Q: What is the target, and how does the starting design sit on it?

A: The target is a Lachnospiraceae protein annotated as an archaeal ATPase fused to a C-terminal DUF234 domain, possibly just one domain of it. The binder is a nanobody, numbered sequentially along its chain. All structures and outcomes here are computed predictions, not laboratory measurements.

Target: MGSVFEDMCKYYTLEQGIQGKFDNFITKVGTWWGTELLLDSNNKKFQQSADIDVVGISDIDKTAVIGECKFKNEKIDKKIYDTLIRRSALISGKYRIIKYIFFSLSGYTEWFDSFNDTNVILLTIHDLYN

Starting nanobody: QVQLQESGGGLVQPGGSLRLSCAASGDTSNITAVGWYRQAPGHQRELVAVKFGSDISIYTESVKGRFTISRDNARKMVYLQMNSLKPEDTAVYYCNALASSYEDGWSLSDRYWGQGTQVTVSS

Predicted structure:
Amino acid sequence: MGSVFEDMCKYYTLEQGIQGKFDNFITKVGTWWGTELLLDSNNKKFQQSADIDVVGISDIDKTAVIGECKFKNEKIDKKIYDTLIRRSALISGKYRIIKYIFFSLSGYTEWFDSFNDTNVILLTIHDLYN
Amino acid sequence: QVQLQESGGGLVQPGGSLRLSCAASGDTSNITAVGWYRQAPGHQRELVAVKFGSDISIYTESVKGRFTISRDNARKMVYLQMNSLKPEDTAVYYCNALASSYEDGWSLSDRYWGQGTQVTVSS
Repeated sequence: MGSVFEDMCKYYTLEQGIQGKFDNFITKVGTWWGTELLLDSNNKKFQQSADIDVVGISDIDKTAVIGECKFKNEKIDKKIYDTLIRRSALISGKYRIIKYIFFSLSGYTEWFDSFNDTNVILLTIHDLYN
Repeated sequence: QVQLQESGGGLVQPGGSLRLSCAASGDTSNITAVGWYRQAPGHQRELVAVKFGSDISIYTESVKGRFTISRDNARKMVYLQMNSLKPEDTAVYYCNALASSYEDGWSLSDRYWGQGTQVTVSS
């Protein structure tokens, strides 16, 4: 069930990208996974697994959009937002990130009420159908 | 690599029905979405229907309730049942598949297209 919704999010991202709706044309879409290096509460480095649910790329322009899909009963909050922004660094050595996309089943917490960043796109499952 | 071949197009009167078929061959195990697009003369290619997995189908508004996309994995076929056809449905219809591949921490998907089949709705 979750993988079907991730496929829908990737398909939506590609459809919007080939129409130029992210300021550049995105021609491929997928998922990235690997590891990230973080600091614990004692400032010691540790590794953990990481993924980026949606990655749309242009190999010609060396640009990307990246996204997070949350199709759970929980709203997307600041922590989920911060995590995607942090993980952009795992891609940005090769691609310039031009948009960040969030797809939520249950919506967004009140932290987003005054949110104003034109490079961040906040969507719900209803936006995928319309 | 995925190859797609459409069939089933033709001339039909308004109100009639057609069933388009799309045969998929090659590496079909990684297809994550299948769909139909259409292009009328002087227009851009537009989405008609897309199917994700076994349960989720999305249609452009102008065909909802009249067209049905389906997939037969055993026969490697994708279908578009078109009922209550209208002259504005006249177009070349293209089968489309999104198929993924894995490489070094990436799962990237490419779109594959058939050559198209003409549907003409006229009295």

The nanobody's CDR3 runs along a target strand, with G105, S107 and S109 forming backbone hydrogen bonds to target W33, T31 and V29. CDR2 and framework Y37 meet a helix bearing target V4, M8, Y11 and E15. This design is the first reference for comparison.

Q: In CDR2, F52 packs against target D7, M8 and Y11, and I56 against V4 and M8. What does F52Y do together with I56V, that is, F52->Y + I56->V?

A: The design is expected to be a weaker binder. It has no reliable pose, so contacts cannot explain why, though the added hydroxyl may fit poorly against the helix.

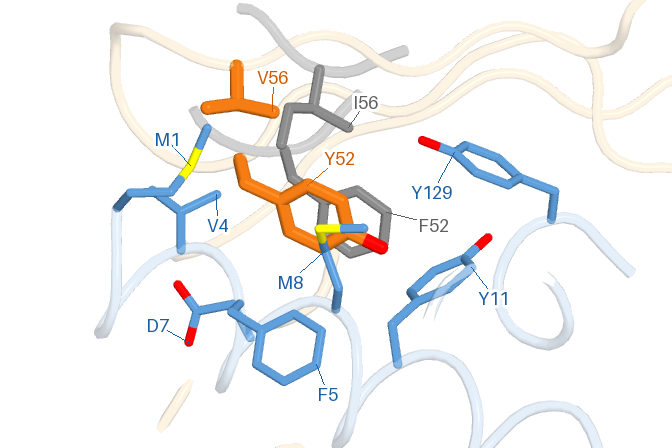
F52->Y + I56->V near target V4, D7, M8 and Y11, with old side chains gray, new ones orange and target residues blue. Only one of the repeated predictions is pictured each time, with dashes for its possible hydrogen bonds; a bond that most other predictions lack is treated as absent in the text.

Q: What about I56->V + G105->Q, where G105 offers only its backbone bond to target W33?

A: Predicted affinity rises sharply, and this becomes the reference. V56 still covers target V4 and M8, while Q105 keeps the backbone bond and adds packing against W32 and W33. That extra aromatic contact is a plausible source of the gain.

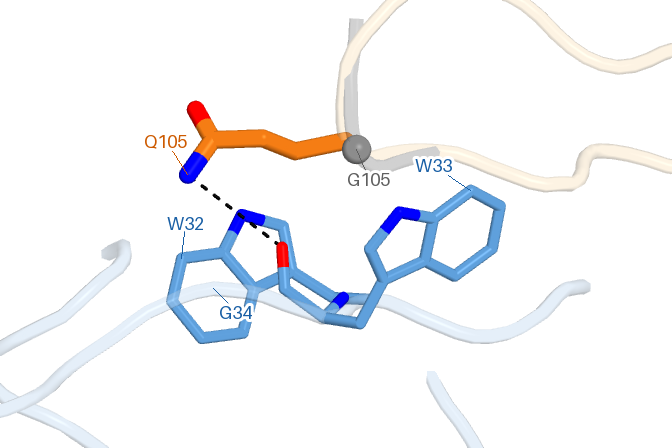
G105->Q beside target W32, W33 and G34.

Q: Next to Q105, binder W106 rests on target W32, V55, I91 and Y95. How does Q105->I + W106->Y fare?

A: The pair is predicted to destabilize the complex severely, and no dependable pose emerges. A branched residue at 105 or a hydroxyl in the hydrophobic patch could be responsible.

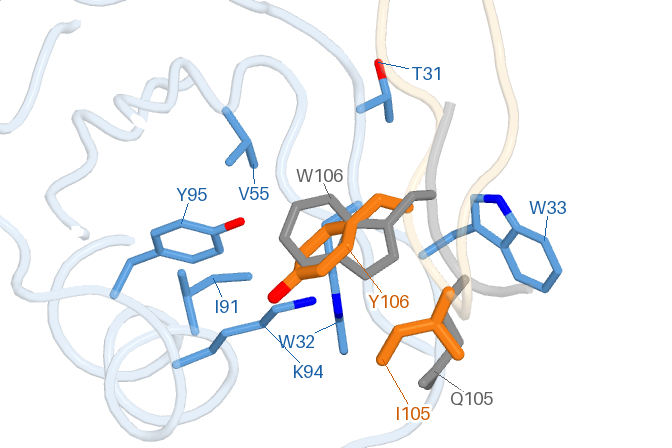
Q105->I + W106->Y near target W32, W33, V55 and I91.

Q: L98 grazes target Y11 and L14, while S107 bonds to the T31 backbone and packs on W33. What of L98->I + S107->V?

A: Predicted affinity falls steeply, and the binder's placement is uncertain. Both new side chains branch close to the backbone, which might crowd the interface.

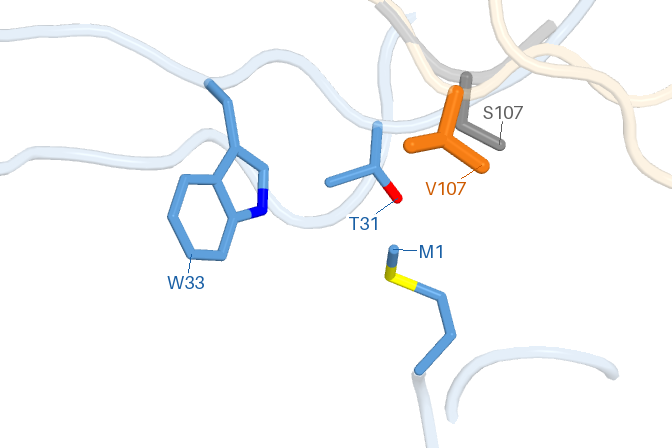
S107->V beside target T31 and W33.

Q: D104 only brushes target W33, and S109 both bonds to and packs on V29. What follows from D104->G + S109->L?

A: This is predicted to be helpful and becomes the reference. G104 still just brushes W33, while L109 keeps the backbone bond and reaches target K10, perhaps using the lysine's hydrocarbon stem. Neighboring contacts shift too, with binder L98 settling on Y11 and L108 leaving I57, so the cause is hard to isolate.

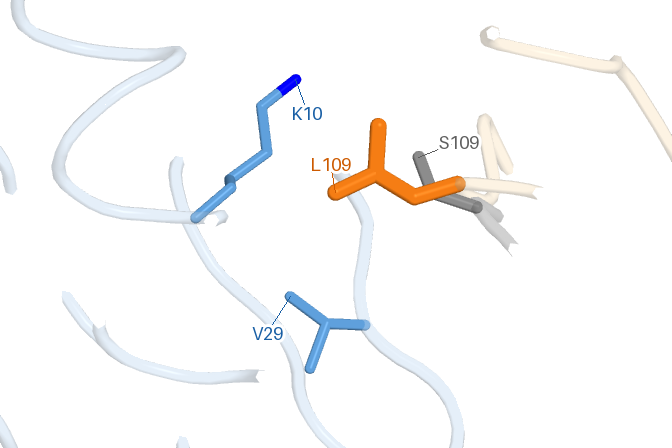
S109->L with target K10 and V29.

Q: W106 now lies on target W32, V55, I57 and Y95, and L108 hardly reaches V29 and G30. And W106->F + L108->F?

A: The design is expected to be a stronger binder and takes over as the reference. F106 packs on target W32, V55 and I91, F108 covers K28, V29 and I57, and binder E103 gains a salt bridge to K28. Two phenyl rings seem to share this largely hydrophobic surface well.

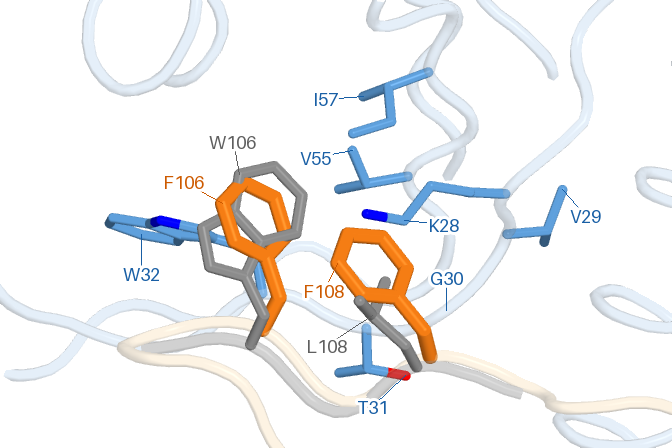
W106->F + L108->F against target K28, V29, W32, V55 and I57.

Q: G104 skims target W33, and S107 still holds T31 and W33. What happens with G104->R + S107->F?

A: These mutations are expected to reduce affinity. R104 finds no stable partner, F107 merely repeats serine's contacts, and binder Q105 loses its hydrogen bond to the W33 backbone. The added bulk may disturb the strand pairing.

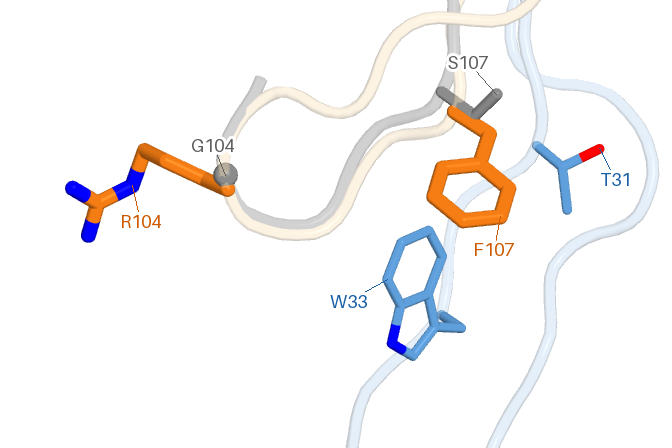
G104->R + S107->F near target T31 and W33.

Q: V50 and F52 both lean on target Y11, with F52 also on D7 and M8. What does V50->T + F52->V do?

A: It is predicted to be very harmful. The new residues touch the same partners, but binder Y37 loses its hydrogen bond to Y11, V56 leaves V4 and I58 leaves Y129. A smaller, more polar surface probably seats the helix less well.

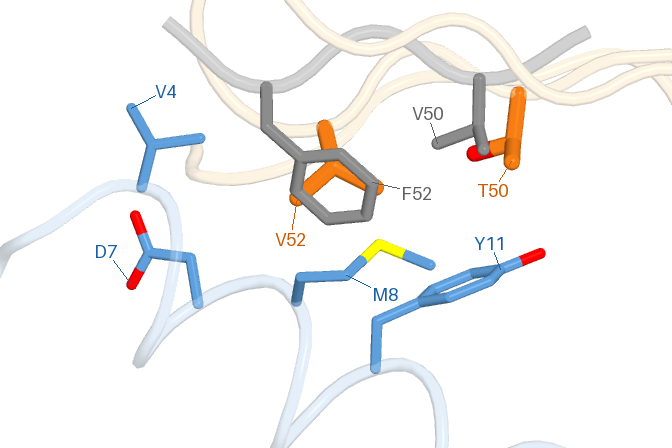
V50->T + F52->V facing target V4, D7, M8 and Y11.

Q: G53 is just within reach of target V4, and S107 sits against W33. How about G53->F + S107->G?

A: Predicted affinity drops a long way. F53 makes no lasting contact, and G107 keeps the T31 backbone bond but no longer packs on W33. Removing one glycine and adding another may also upset the loops' shapes.

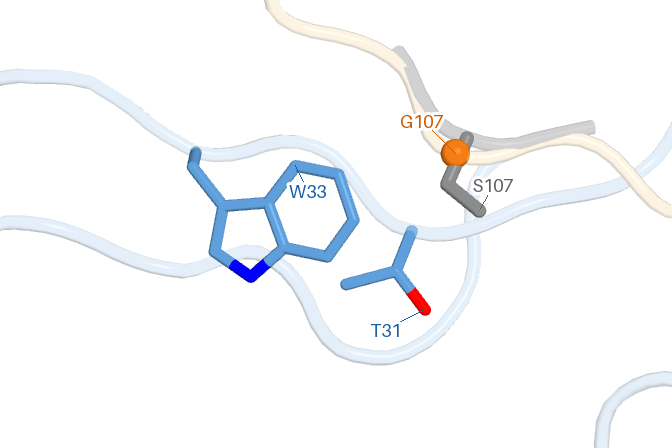
S107->G beside target T31 and W33.

Q: L109 packs on target K10 and bonds to V29, while G104 lightly touches W33. What comes of G104->Y + L109->P?

A: The design is expected to be a much weaker binder, with no trustworthy pose. Proline has no backbone NH to donate and suits strands poorly, so it likely disrupts pairing with target V29, though Y104 may contribute.

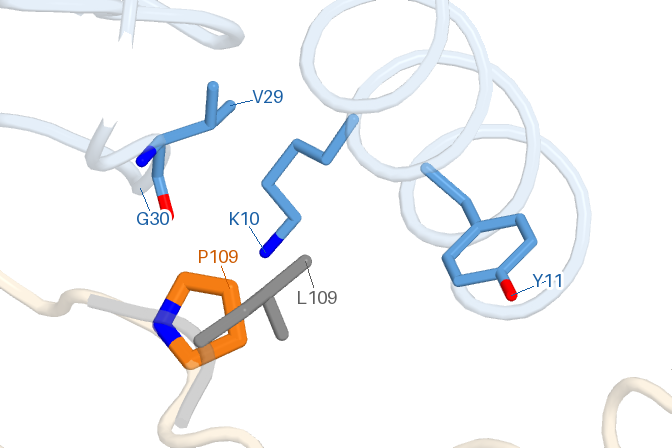
L109->P near target K10, Y11, V29 and G30.

Q: V56 contacts target M1, V4 and M8, and F106 contacts W32, V55 and I91. What about V56->L + F106->I?

A: This is predicted to destabilize the complex greatly. L56 trades target M1 for Y129, while I106 touches only G30 and W32. Losing V55 and I91 suggests that isoleucine cannot span the patch as the ring does.

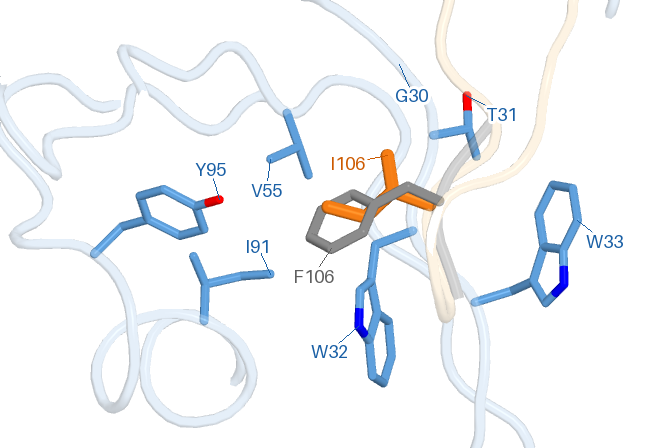
F106->I near target G30, W32, V55 and I91.

Q: With L98 on target Y11 and S107 on T31 and W33, how does L98->G + S107->K turn out?

A: Predicted affinity falls heavily. K107 retains serine's contacts, but G98 has no steady partner. Binder A33 and L109 now pack on Y11, and L109 leaves K10, perhaps a poor substitute for the missing leucine.

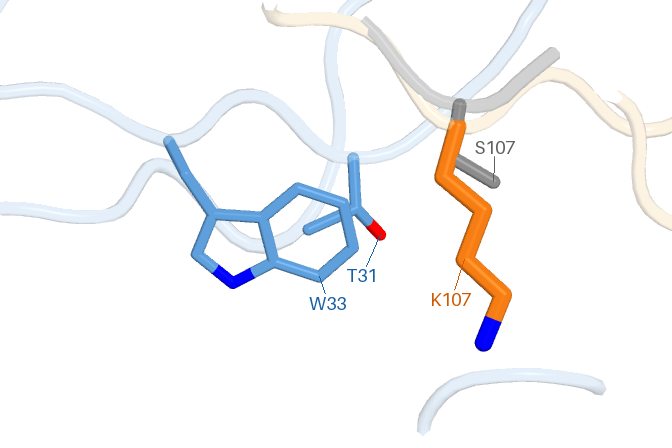
S107->K beside target T31 and W33.

Q: Neither binder A33, in CDR1, nor S101 has a steady target contact in the reference. What does A33->V + S101->Y bring?

A: The pair is expected to enhance affinity, making this the reference. V33 lightly touches target D7 and Y11, and Y101 grazes K28. Binder L98 gains packing on L14, while L109 loses K10. A snugger fit around the helix is possible, but such faint contacts explain little.

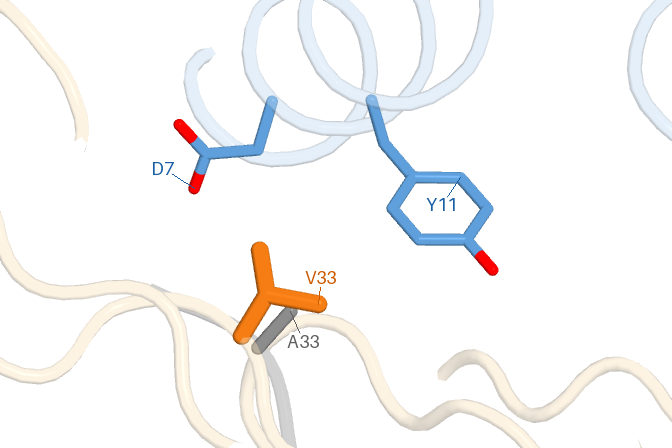
A33->V near target D7 and Y11.

Q: F52 still covers target D7, M8 and Y11, and S107 bonds to T31. What is the result of F52->W + S107->R?

A: It is predicted to be harmful. W52 reaches no new partners, and R107 keeps the backbone bond but puts positive charge near target K10. Repulsion is a likely factor, although the larger ring may also matter.

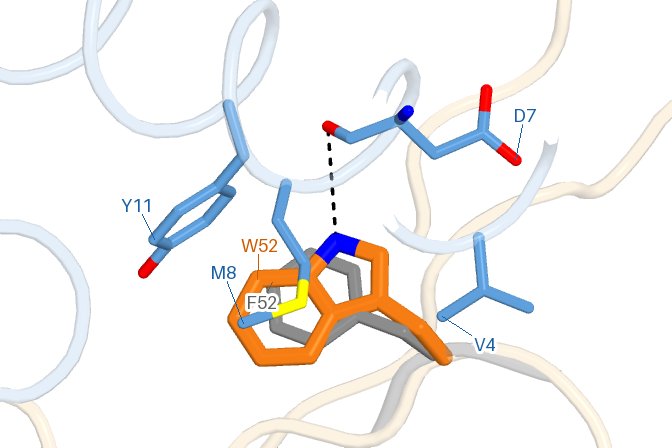
F52->W against target V4, D7, M8 and Y11.

Q: F108 packs on target K28, V29 and I57, next to the bond from S107 to T31. And S107->A + F108->L?

A: Predicted affinity is essentially unchanged, and the reference stays. A107 preserves the backbone bond, suggesting the serine hydroxyl is dispensable. L108 only skims K28, V29 and G30, and binder E103 loses its salt bridge, so those contacts may matter little, or alanine may compensate.

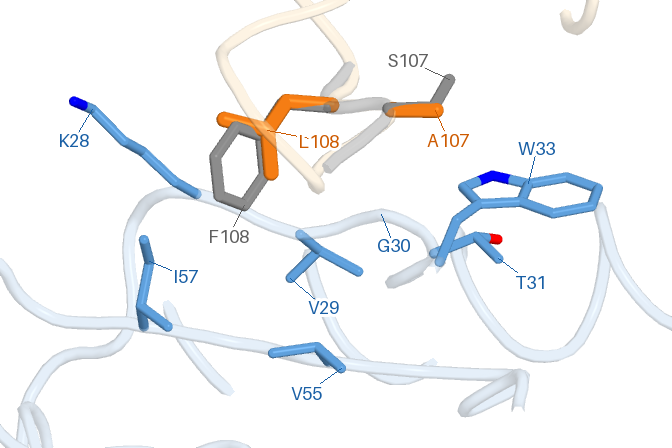
S107->A + F108->L near target K28, V29, T31 and I57.

Q: R111 forms a salt bridge with target E15, and G104 skims W33. What about G104->M + R111->I?

A: The design is expected to be a weaker binder. M104 only brushes target W33 and K94, and I111 packs on L14. Binder Y37 gains a hydrogen bond to E15, which may not make up for the lost charge pair.

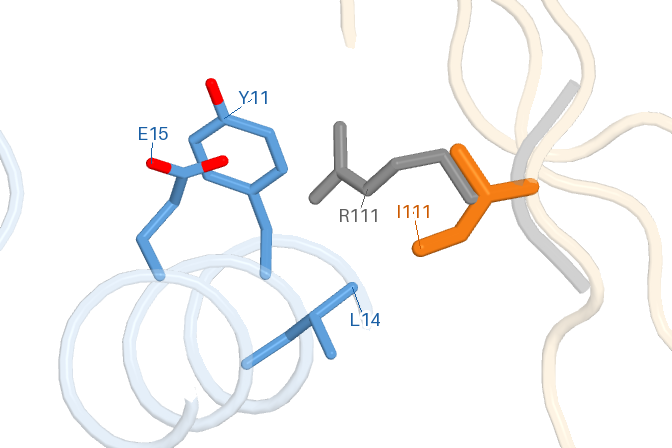
R111->I near target Y11, L14 and E15.

Q: Which design is best overall?

A: The one carrying A33->V + I56->V + S101->Y + D104->G + G105->Q + W106->F + L108->F + S109->L. It is expected to be a much stronger binder than the start, and its predicted interface is confident.

Final nanobody: QVQLQESGGGLVQPGGSLRLSCAASGDTSNITVVGWYRQAPGHQRELVAVKFGSDVSIYTESVKGRFTISRDNARKMVYLQMNSLKPEDTAVYYCNALASYYEGQFSFLDRYWGQGTQVTVSS

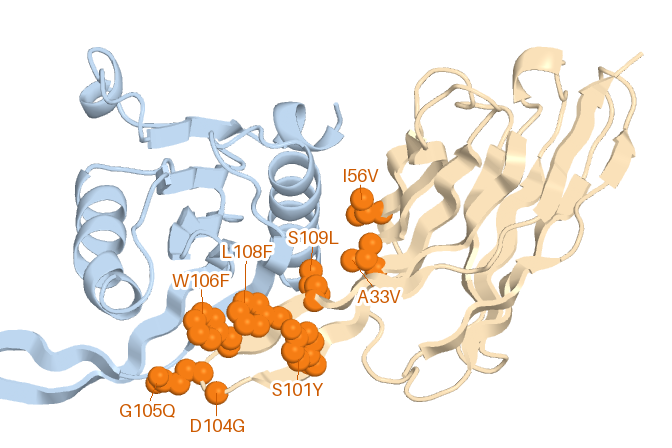
The final complex, with the target pale blue, the binder pale orange and side chains that differ from the start as orange spheres.

Q: What does this target want from a binder?

A: Every mutation comes in a pair, so individual preferences are inferences. The predictions favor a CDR3 whose backbone at 105, 107 and 109 pairs with target W33, T31 and V29. Along it, they favor glycine at 104, glutamine at 105 against W32, phenylalanine at 106 over V55 and I91, serine or alanine at 107, and hydrophobic residues at 108 and 109.

On the helix, they favor binder V50, F52 and L98 packed around target Y11, with Y37 hydrogen bonding to it, V56 on V4 and M8, and R111 paired with E15. They disfavor proline in the paired strand, bulk at 104, large, positive or glycine residues at 107, and replacing F52, L98 or F106 with the alternatives tried.